A minibinder against Entamoeba dynein light chain

The target was dynein light chain from Entamoeba, a small subunit of the dynein motor complex. Its site comprised the N-terminal strand and the face of a neighbouring helix.

Target sequence: MQHVVIKAIDMNETMKMKALSMFFDAYQLNSTDQSIAEFMKTSFDSFYGPTWHCIVGNQFSAFVTHIEGNFIYFISNYKAVMLFRSGIKI

Starting binder, 91 residues: QLLLRRRAVFGEEEADEDDPGSWRLVSEDGSFRIRVMPDDADPDTALVFVVIDDDDEETVFLVALPRPSREDIIAAARAILAEHGIELVVV

Co-folded model of the target and the binder:
Amino acid sequence: MQHVVIKAIDMNETMKMKALSMFFDAYQLNSTDQSIAEFMKTSFDSFYGPTWHCIVGNQFSAFVTHIEGNFIYFISNYKAVMLFRSGIKI
Amino acid sequence: QLLLRRRAVFGEEEADEDDPGSWRLVSEDGSFRIRVMPDDADPDTALVFVVIDDDDEETVFLVALPRPSREDIIAAARAILAEHGIELVVV
């Protein structure tokens, strides 16, 4: 069972649940914060298209610009996770 | 001595029109939600989301259940809510 606290969100309910479900898989399959972040980013790129970014750690500060409707920041299993979409292809 | 505790009272709301293959229950005051969707990695597994939505913080508990009945889902949600001092009631 995962315990998740949503800290900030600009994301529809379907995409929110997808992010949490993919994090459930990422946490089970990976042993480092880096590999979890890579799993999340690549999974979201594959499912929703580019370009996603993911930051995972126990303590960090971030200030990012995201495409409207494509941002979530949550804490689960003592890990802070920020996942967002940015970057229109130039 | 009366024991007072938070109660999650759910009615008959069953379908989730926004997400095919999913369903949900929303408590009468909107503070508690149960959402169910199939796991993309294993379609025979249901992901059960138990949501406690307080005014300033949303907490989500996720559990994976293999081919659960409705009763299995309600029992899991009841156990999670009970750990947090919340009695699940289905009317």
């Amino acid at each position: 069972m995962q315990h998740v606290v949503i800290k900030a969100i600009d994301m529809n309910e379907t995409m929110k649940m997808k992010a949490l479900s993919m994090f459930f898989d990422a946490y089970q399959l990976n042993s480092t914060d880096q590999s979890i972040a890579e799993f999340m980013k690549t999974s979201f790129d594959s499912f929703y298209g580019p370009t996603w970014h993911c930051i995972v750690g126990n303590q960090f500060s971030a200030f990012v610009t995201h495409i409207e409707g494509n941002f979530i920041y949550f804490i689960s299993n003592y890990k802070a996770v920020m996942l967002f979409r940015s970057g229109i292809k130039i | 001595q009366l024991l007072l505790r938070r109660r999650a009272v759910f009615g008959e709301e069953e379908a989730d029109e926004d997400d095919p293959g999913s369903w949900r229950l929303v408590s009468e005051d909107g503070s508690f939600r149960i959402r169910v969707m199939p796991d993309d990695a294993d379609p025979d597994t249901a992901l059960v989301f138990v949501v406690i939505d307080d005014d300033d913080e949303e907490t989500v508990f996720l559990v994976a259940l293999p081919r659960p009945s409705r009763e299995d889902i309600i029992a899991a949600a009841r156990a999670i809510l009970a750990e947090h001092g919340i009695e699940l009631v289905v009317v």

All structures were modelled, and every effect on binding came from computation rather than experiment. At the start, the binder's fifth strand paired with the target strand, with binder E58, V60 and L62 making backbone hydrogen bonds to target I6, V4 and Q2. Side chains from the binder's sheet covered M17, L20 and F24 on the target helix.

In trial 1, predicted binding after A64→L was weaker. Binder A64, on the fifth strand, had rested against target F24. Leucine kept no steady contact, although binder V63 picked up target M1. The larger side chain may have fitted poorly beside the ring. The starting design remained the running best.

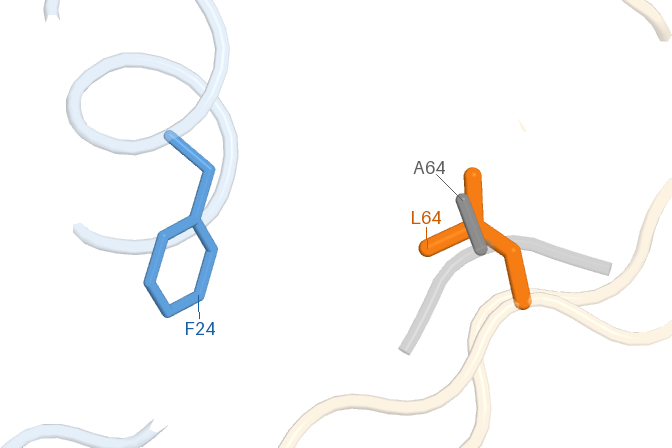
Binder A64→L beside target F24, with the old side chain gray, the new one orange and target residues blue. In every panel, a dashed line is a polar contact in that particular model; a bond that most other predictions lack is treated as absent in the text.

Trial 2 made R35→Y and L62→I, and the binder was predicted to bind far better. On the third strand, tyrosine kept arginine's contact with target M17 and added packing and a hydrogen bond to target E13. Isoleucine preserved the contacts with target Q2 and F24. Elsewhere, binder R33 formed a salt bridge to target E13, binder A41 and L47 reached target D25 and F24, and binder M37 eased off target M17. An aromatic ring may cover the helix well, and isoleucine generally suits strands, but neither substitution was isolated. Both were carried forward.

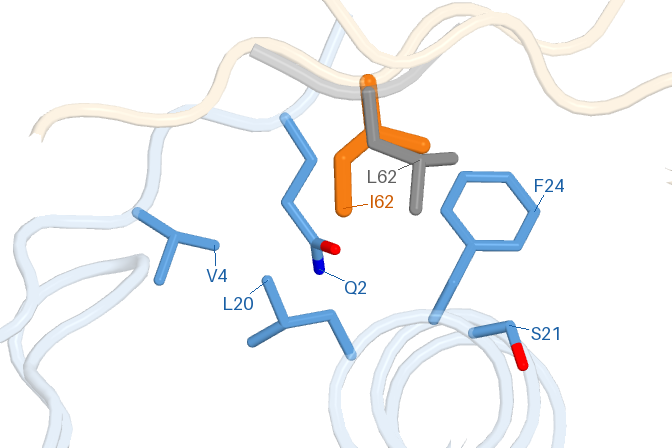
Binder L62→I with target Q2, V4, L20, S21 and F24.

With M37→E, A41→L and E58→Y in trial 3, the modelled binder held the target less firmly. Binder position 37 only grazed the helix before and after, while the loop leucine added target L29 to its contact with D25. Tyrosine kept the strand pairing but traded a salt bridge to target K16 for packing and a hydrogen bond. Binder E57 also lost its salt bridge to target K7, and binder V63 left target M1. The lost charge pairs may have outweighed the new packing. None of these substitutions was kept.

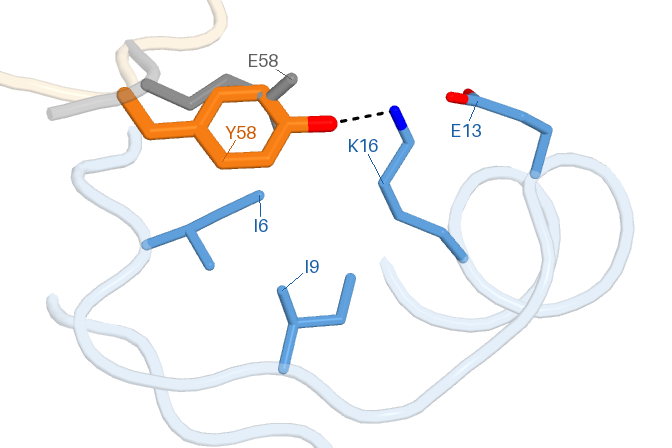
Binder E58→Y with target I6, I9, E13 and K16.

Trial 4 concerned D19→L, which helped predicted binding. This loop aspartate had made no lasting contact, whereas leucine lay against target T14 and K18, probably using the nonpolar parts of both side chains. Binder D16 also gained a hydrogen bond to target T14, and binder M37 returned to target M17, though binder E58 came near the like charge of target E13. This became the running best.

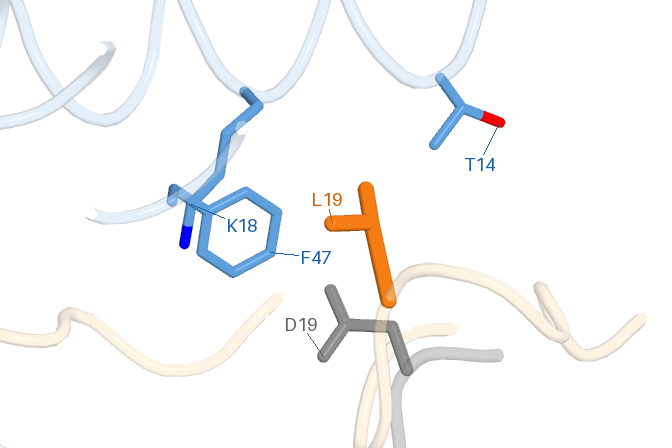
Binder D19→L with target T14, K18 and F47.

In trial 5, the modelled interface after L19→D, R33→E and Y35→R was plausibly less stable. The two reversions gave up the loop's hold on target T14 and K18 and tyrosine's contacts with target E13. Glutamate at binder position 33 turned a salt bridge with that same E13 into a likely repulsion. New packing between binder I62 and target L20 apparently did not compensate, and the set was dropped.

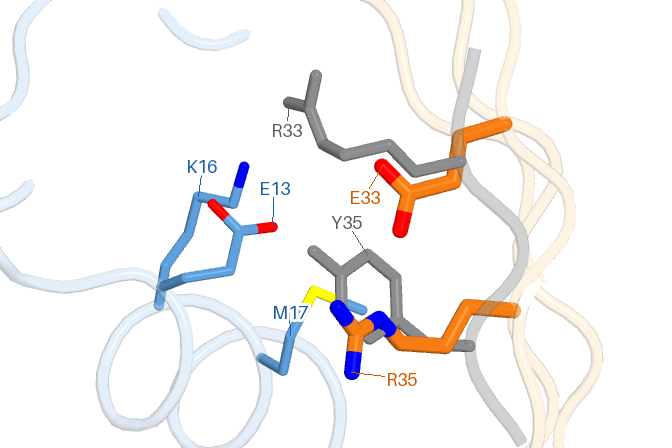
Binder Y35→R and R33→E with target E13, K16 and M17.

Computed binding after V51→S, A64→P and I86→V in trial 6 was stronger. Binder V51, on the fourth strand, had only brushed target M17, and serine made no steady contact. Neither residue at position 86, on the sixth strand, engaged the target. Proline met target F24 as alanine had. Meanwhile, binder M37 reached target S21, and binder E58 was no longer close to target E13. Proline may have stiffened the backbone usefully, but the contacts did not identify a cause. All three substitutions joined the running best.

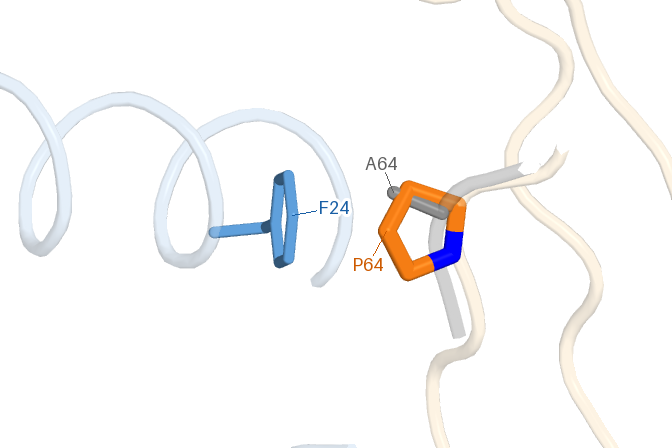
Binder A64→P beside target F24.

Trial 7 made T59→A, and the binder was expected to bind about equally well. Threonine, on the pairing strand, had leaned on target H3, while alanine only skimmed target H3 and V4. That side-chain contact therefore seemed to contribute little. The running best retained threonine.

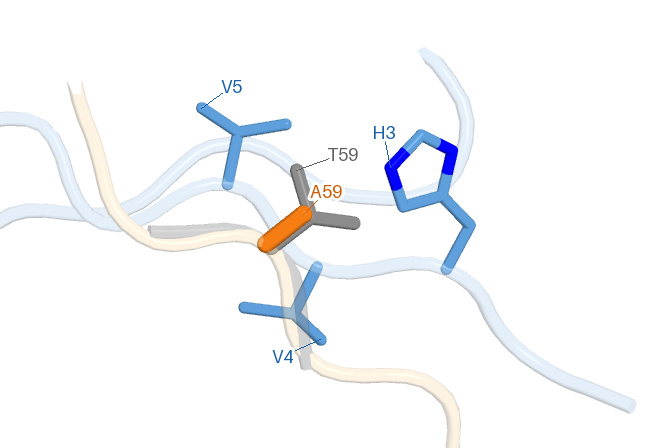
Binder T59→A with target H3, V4 and V5.

With P64→L in trial 8, the binder was predicted to hold the target far less firmly. Both residues touched target F24, so the contacts did not explain the drop. Together with trial 1, it suggested that this position preferred a compact residue to a larger hydrophobic one. Proline stayed.

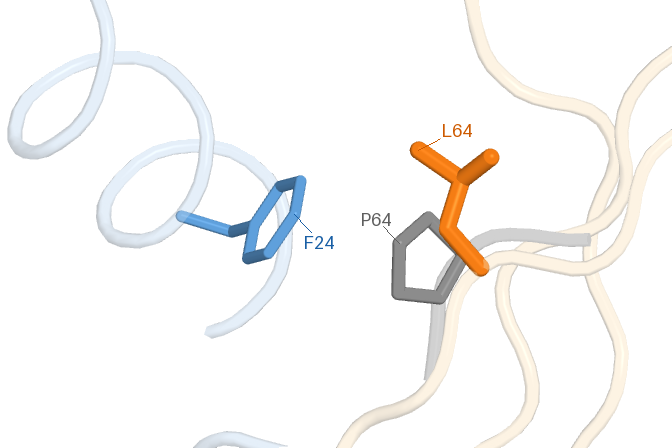
Binder P64→L beside target F24.

Trial 9 turned to L19→I and E58→K, which left predicted binding about the same. Binder L19 by now lay against target T14 and F47, and isoleucine kept only T14. Lysine preserved the backbone hydrogen bond to target I6 but lost the packing there and the salt bridge to target K16. That bridge thus appeared dispensable, making its loss alone a doubtful explanation for trial 3. Neither substitution was adopted.

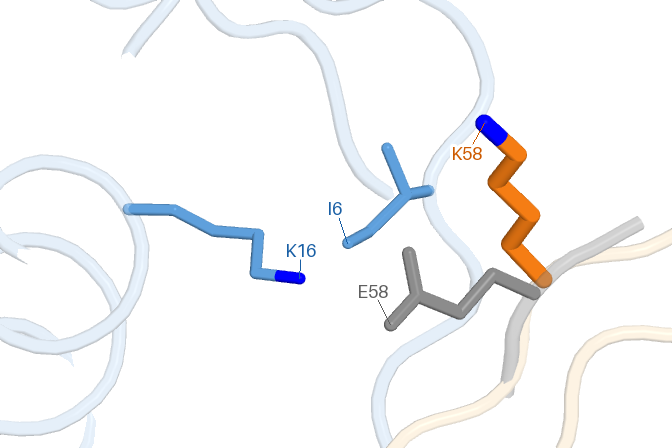
Binder E58→K with target I6 and K16.

In trial 10, the computed interface after D16→Q and D40→Y, both in loops, was plausibly less stable. Glutamine lost aspartate's hydrogen bond and packing with target T14. Tyrosine exchanged a salt bridge to target K18 for contact with target M22 and F47, while binder L19 lost touch with F47. The polar links may have been worth more than the added nonpolar surface. Both aspartates stayed.

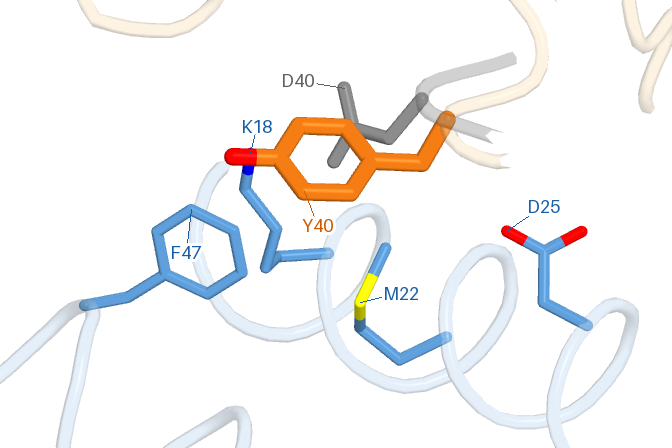
Binder D40→Y with target K18, M22, D25 and F47.

Predicted binding after Y35→F and E58→D in trial 11's successor is described below; trial 11 itself made P64→E, and predicted binding was weaker. Glutamate still lay against target F24, and binder R24 gained contact with target E13, so no lost contact accounted for the result. A flexible, charged side chain probably suited this spot beside an aromatic ring less well than proline, which was retained.

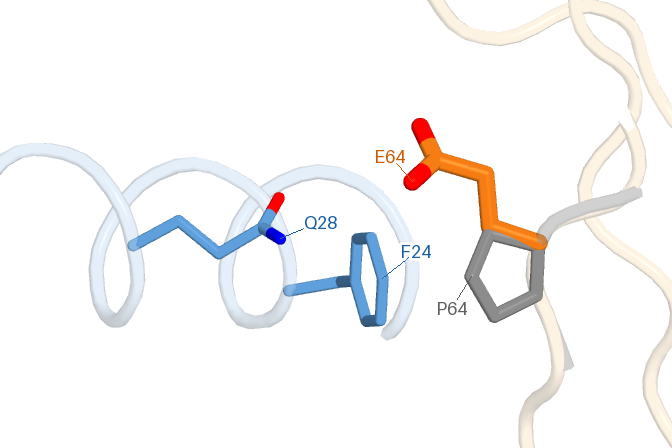
Binder P64→E with target F24 and Q28.

Once Y35→F and E58→D were made in trial 12, the binder was predicted to bind about as well as the running best. Binder Y35 at this stage touched target E13 and M17 without its earlier hydrogen bond, and phenylalanine kept only M17. The shorter aspartate preserved glutamate's contacts with target I6 and K16, while binder L19 slipped off target F47. The tyrosine hydroxyl seemed to matter little. The running best was unchanged.

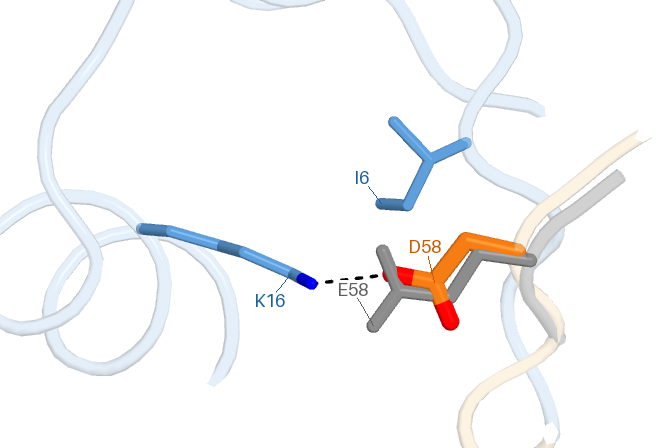
Binder E58→D with target I6 and K16.

With L19→Q, R33→G and L47→G in trial 13, the modelled binder held the target far less firmly. Glutamine kept leucine's contacts and added a hydrogen bond to target K18. The glycines, however, removed binder R33's salt bridge to target E13 and the packing of binder L47, on the fourth strand, against target S21 and F24. Binder M37 shifted from target S21 to K18. Since glycine also tends to destabilize sheets, those two substitutions were the likelier causes. The set was discarded.

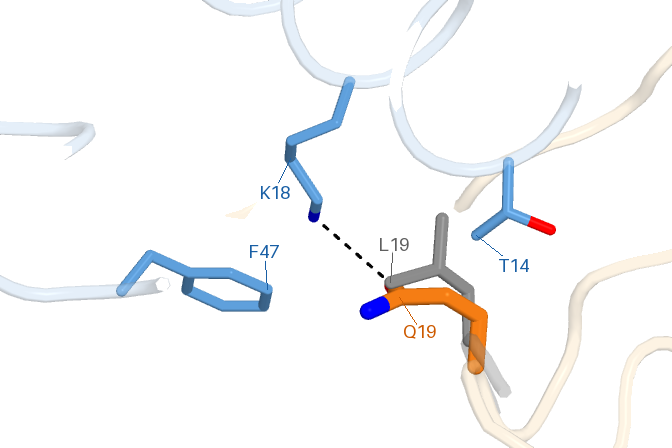
Binder L19→Q with target T14, K18 and F47.

Trial 14 brought D18→P, Y35→E and I62→W, which greatly hurt predicted binding. Binder loop position 18 remained at the fringe of target T14, while binder D16 exchanged its earlier contacts with T14 for a backbone hydrogen bond. Glutamate at position 35 still touched target M17 but placed negative charge near target E13, as binder E58 now did too. Tryptophan kept the strand pairing and contact with target F24, adding packing against target Q2. Charge repulsion was a plausible cause, though tryptophan's bulk or the altered loop could have contributed. Nothing was carried forward.

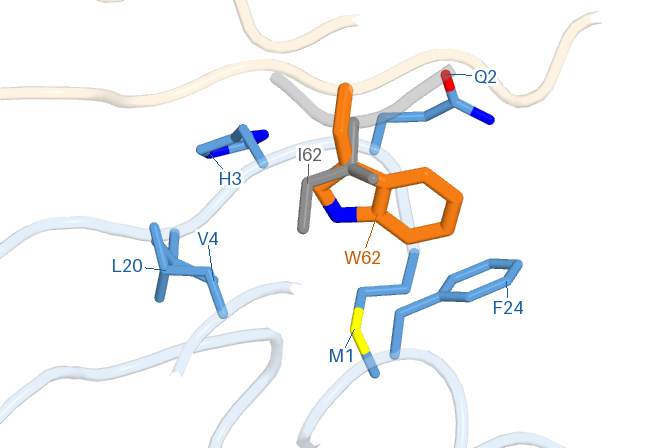
Binder I62→W with target M1, Q2, H3, V4, L20 and F24.

In trial 15, the predicted interface after F49→V was plausibly less stable. From the fourth strand, phenylalanine had spanned target M17, L20 and S21, and valine appeared too short to reach them. Binder V60 and I62 gained contacts with target I6 and L20, evidently without making up the loss. Phenylalanine stayed.

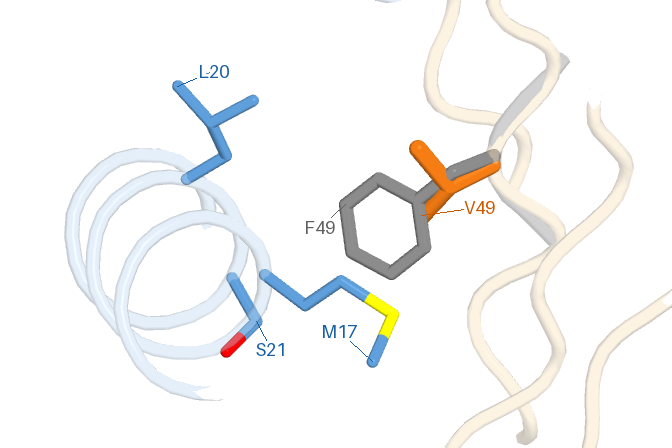
Binder F49→V with target M17, L20 and S21.

Computed binding after L19→R in trial 16 was weaker. Leucine had nestled against target T14 and F47, whereas arginine only grazed target T14 and K18. Binder D16 also lost target T14, and binder M37 lost target S21. A long, positive side chain near target K18 may have unsettled the loop. Leucine stayed.

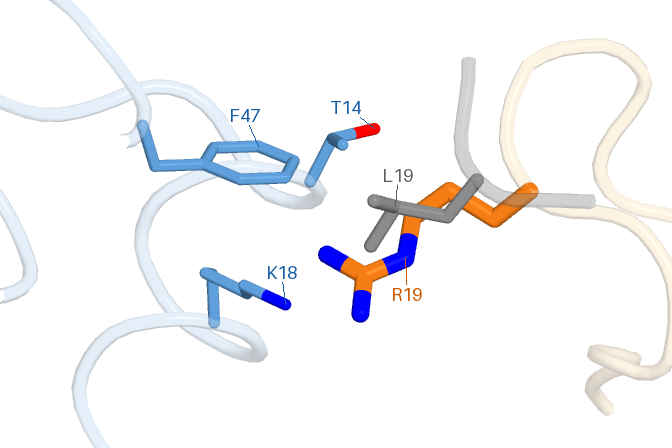
Binder L19→R with target T14, K18 and F47.

The overall best was the design from trial 6, carrying D19→L, R35→Y, V51→S, L62→I, A64→P and I86→V. It was predicted to bind far better than the start, and its interface was modelled with confidence.

Final binder: QLLLRRRAVFGEEEADEDLPGSWRLVSEDGSFRIYVMPDDADPDTALVFVSIDDDDEETVFIVPLPRPSREDIIAAARAILAEHGVELVVV

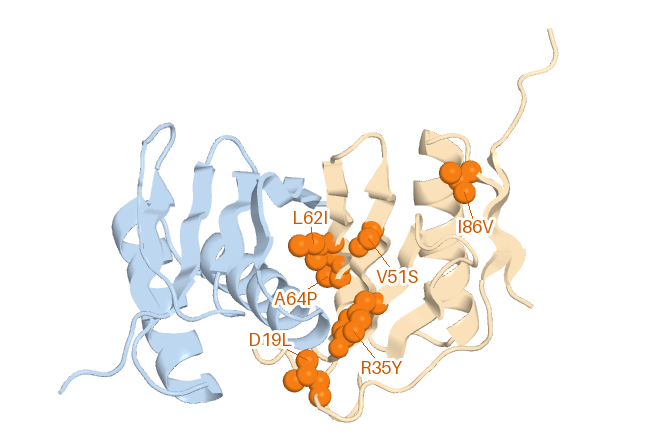
The final complex, with the target pale blue, the binder pale orange and side chains that differ from the start as orange spheres.

The predictions favored a binder that paired its backbone with target Q2, V4 and I6 through positions 62, 60 and 58, while covering the helix with nonpolar side chains. That cover included a large hydrophobic residue at binder position 49, an aromatic ring at 35, and aliphatic residues at 47, 60 and 62. Beside target F24, binder position 64 did best with a compact residue such as proline. Near target T14, binder position 19 favored leucine over either charged residue tried.

Around this core, the favored designs kept binder R33 opposite target E13, binder D40 opposite target K18 and binder D16 on target T14, although these were only changed alongside other substitutions. The side chains at binder positions 58 and 59 appeared more tolerant. The predictions argued against leucine or glutamate at binder position 64 and against shrinking binder F49. With less certainty, they also disfavored glycines in the contacting sheet and acidic residues at binder positions 33 and 35, facing target E13.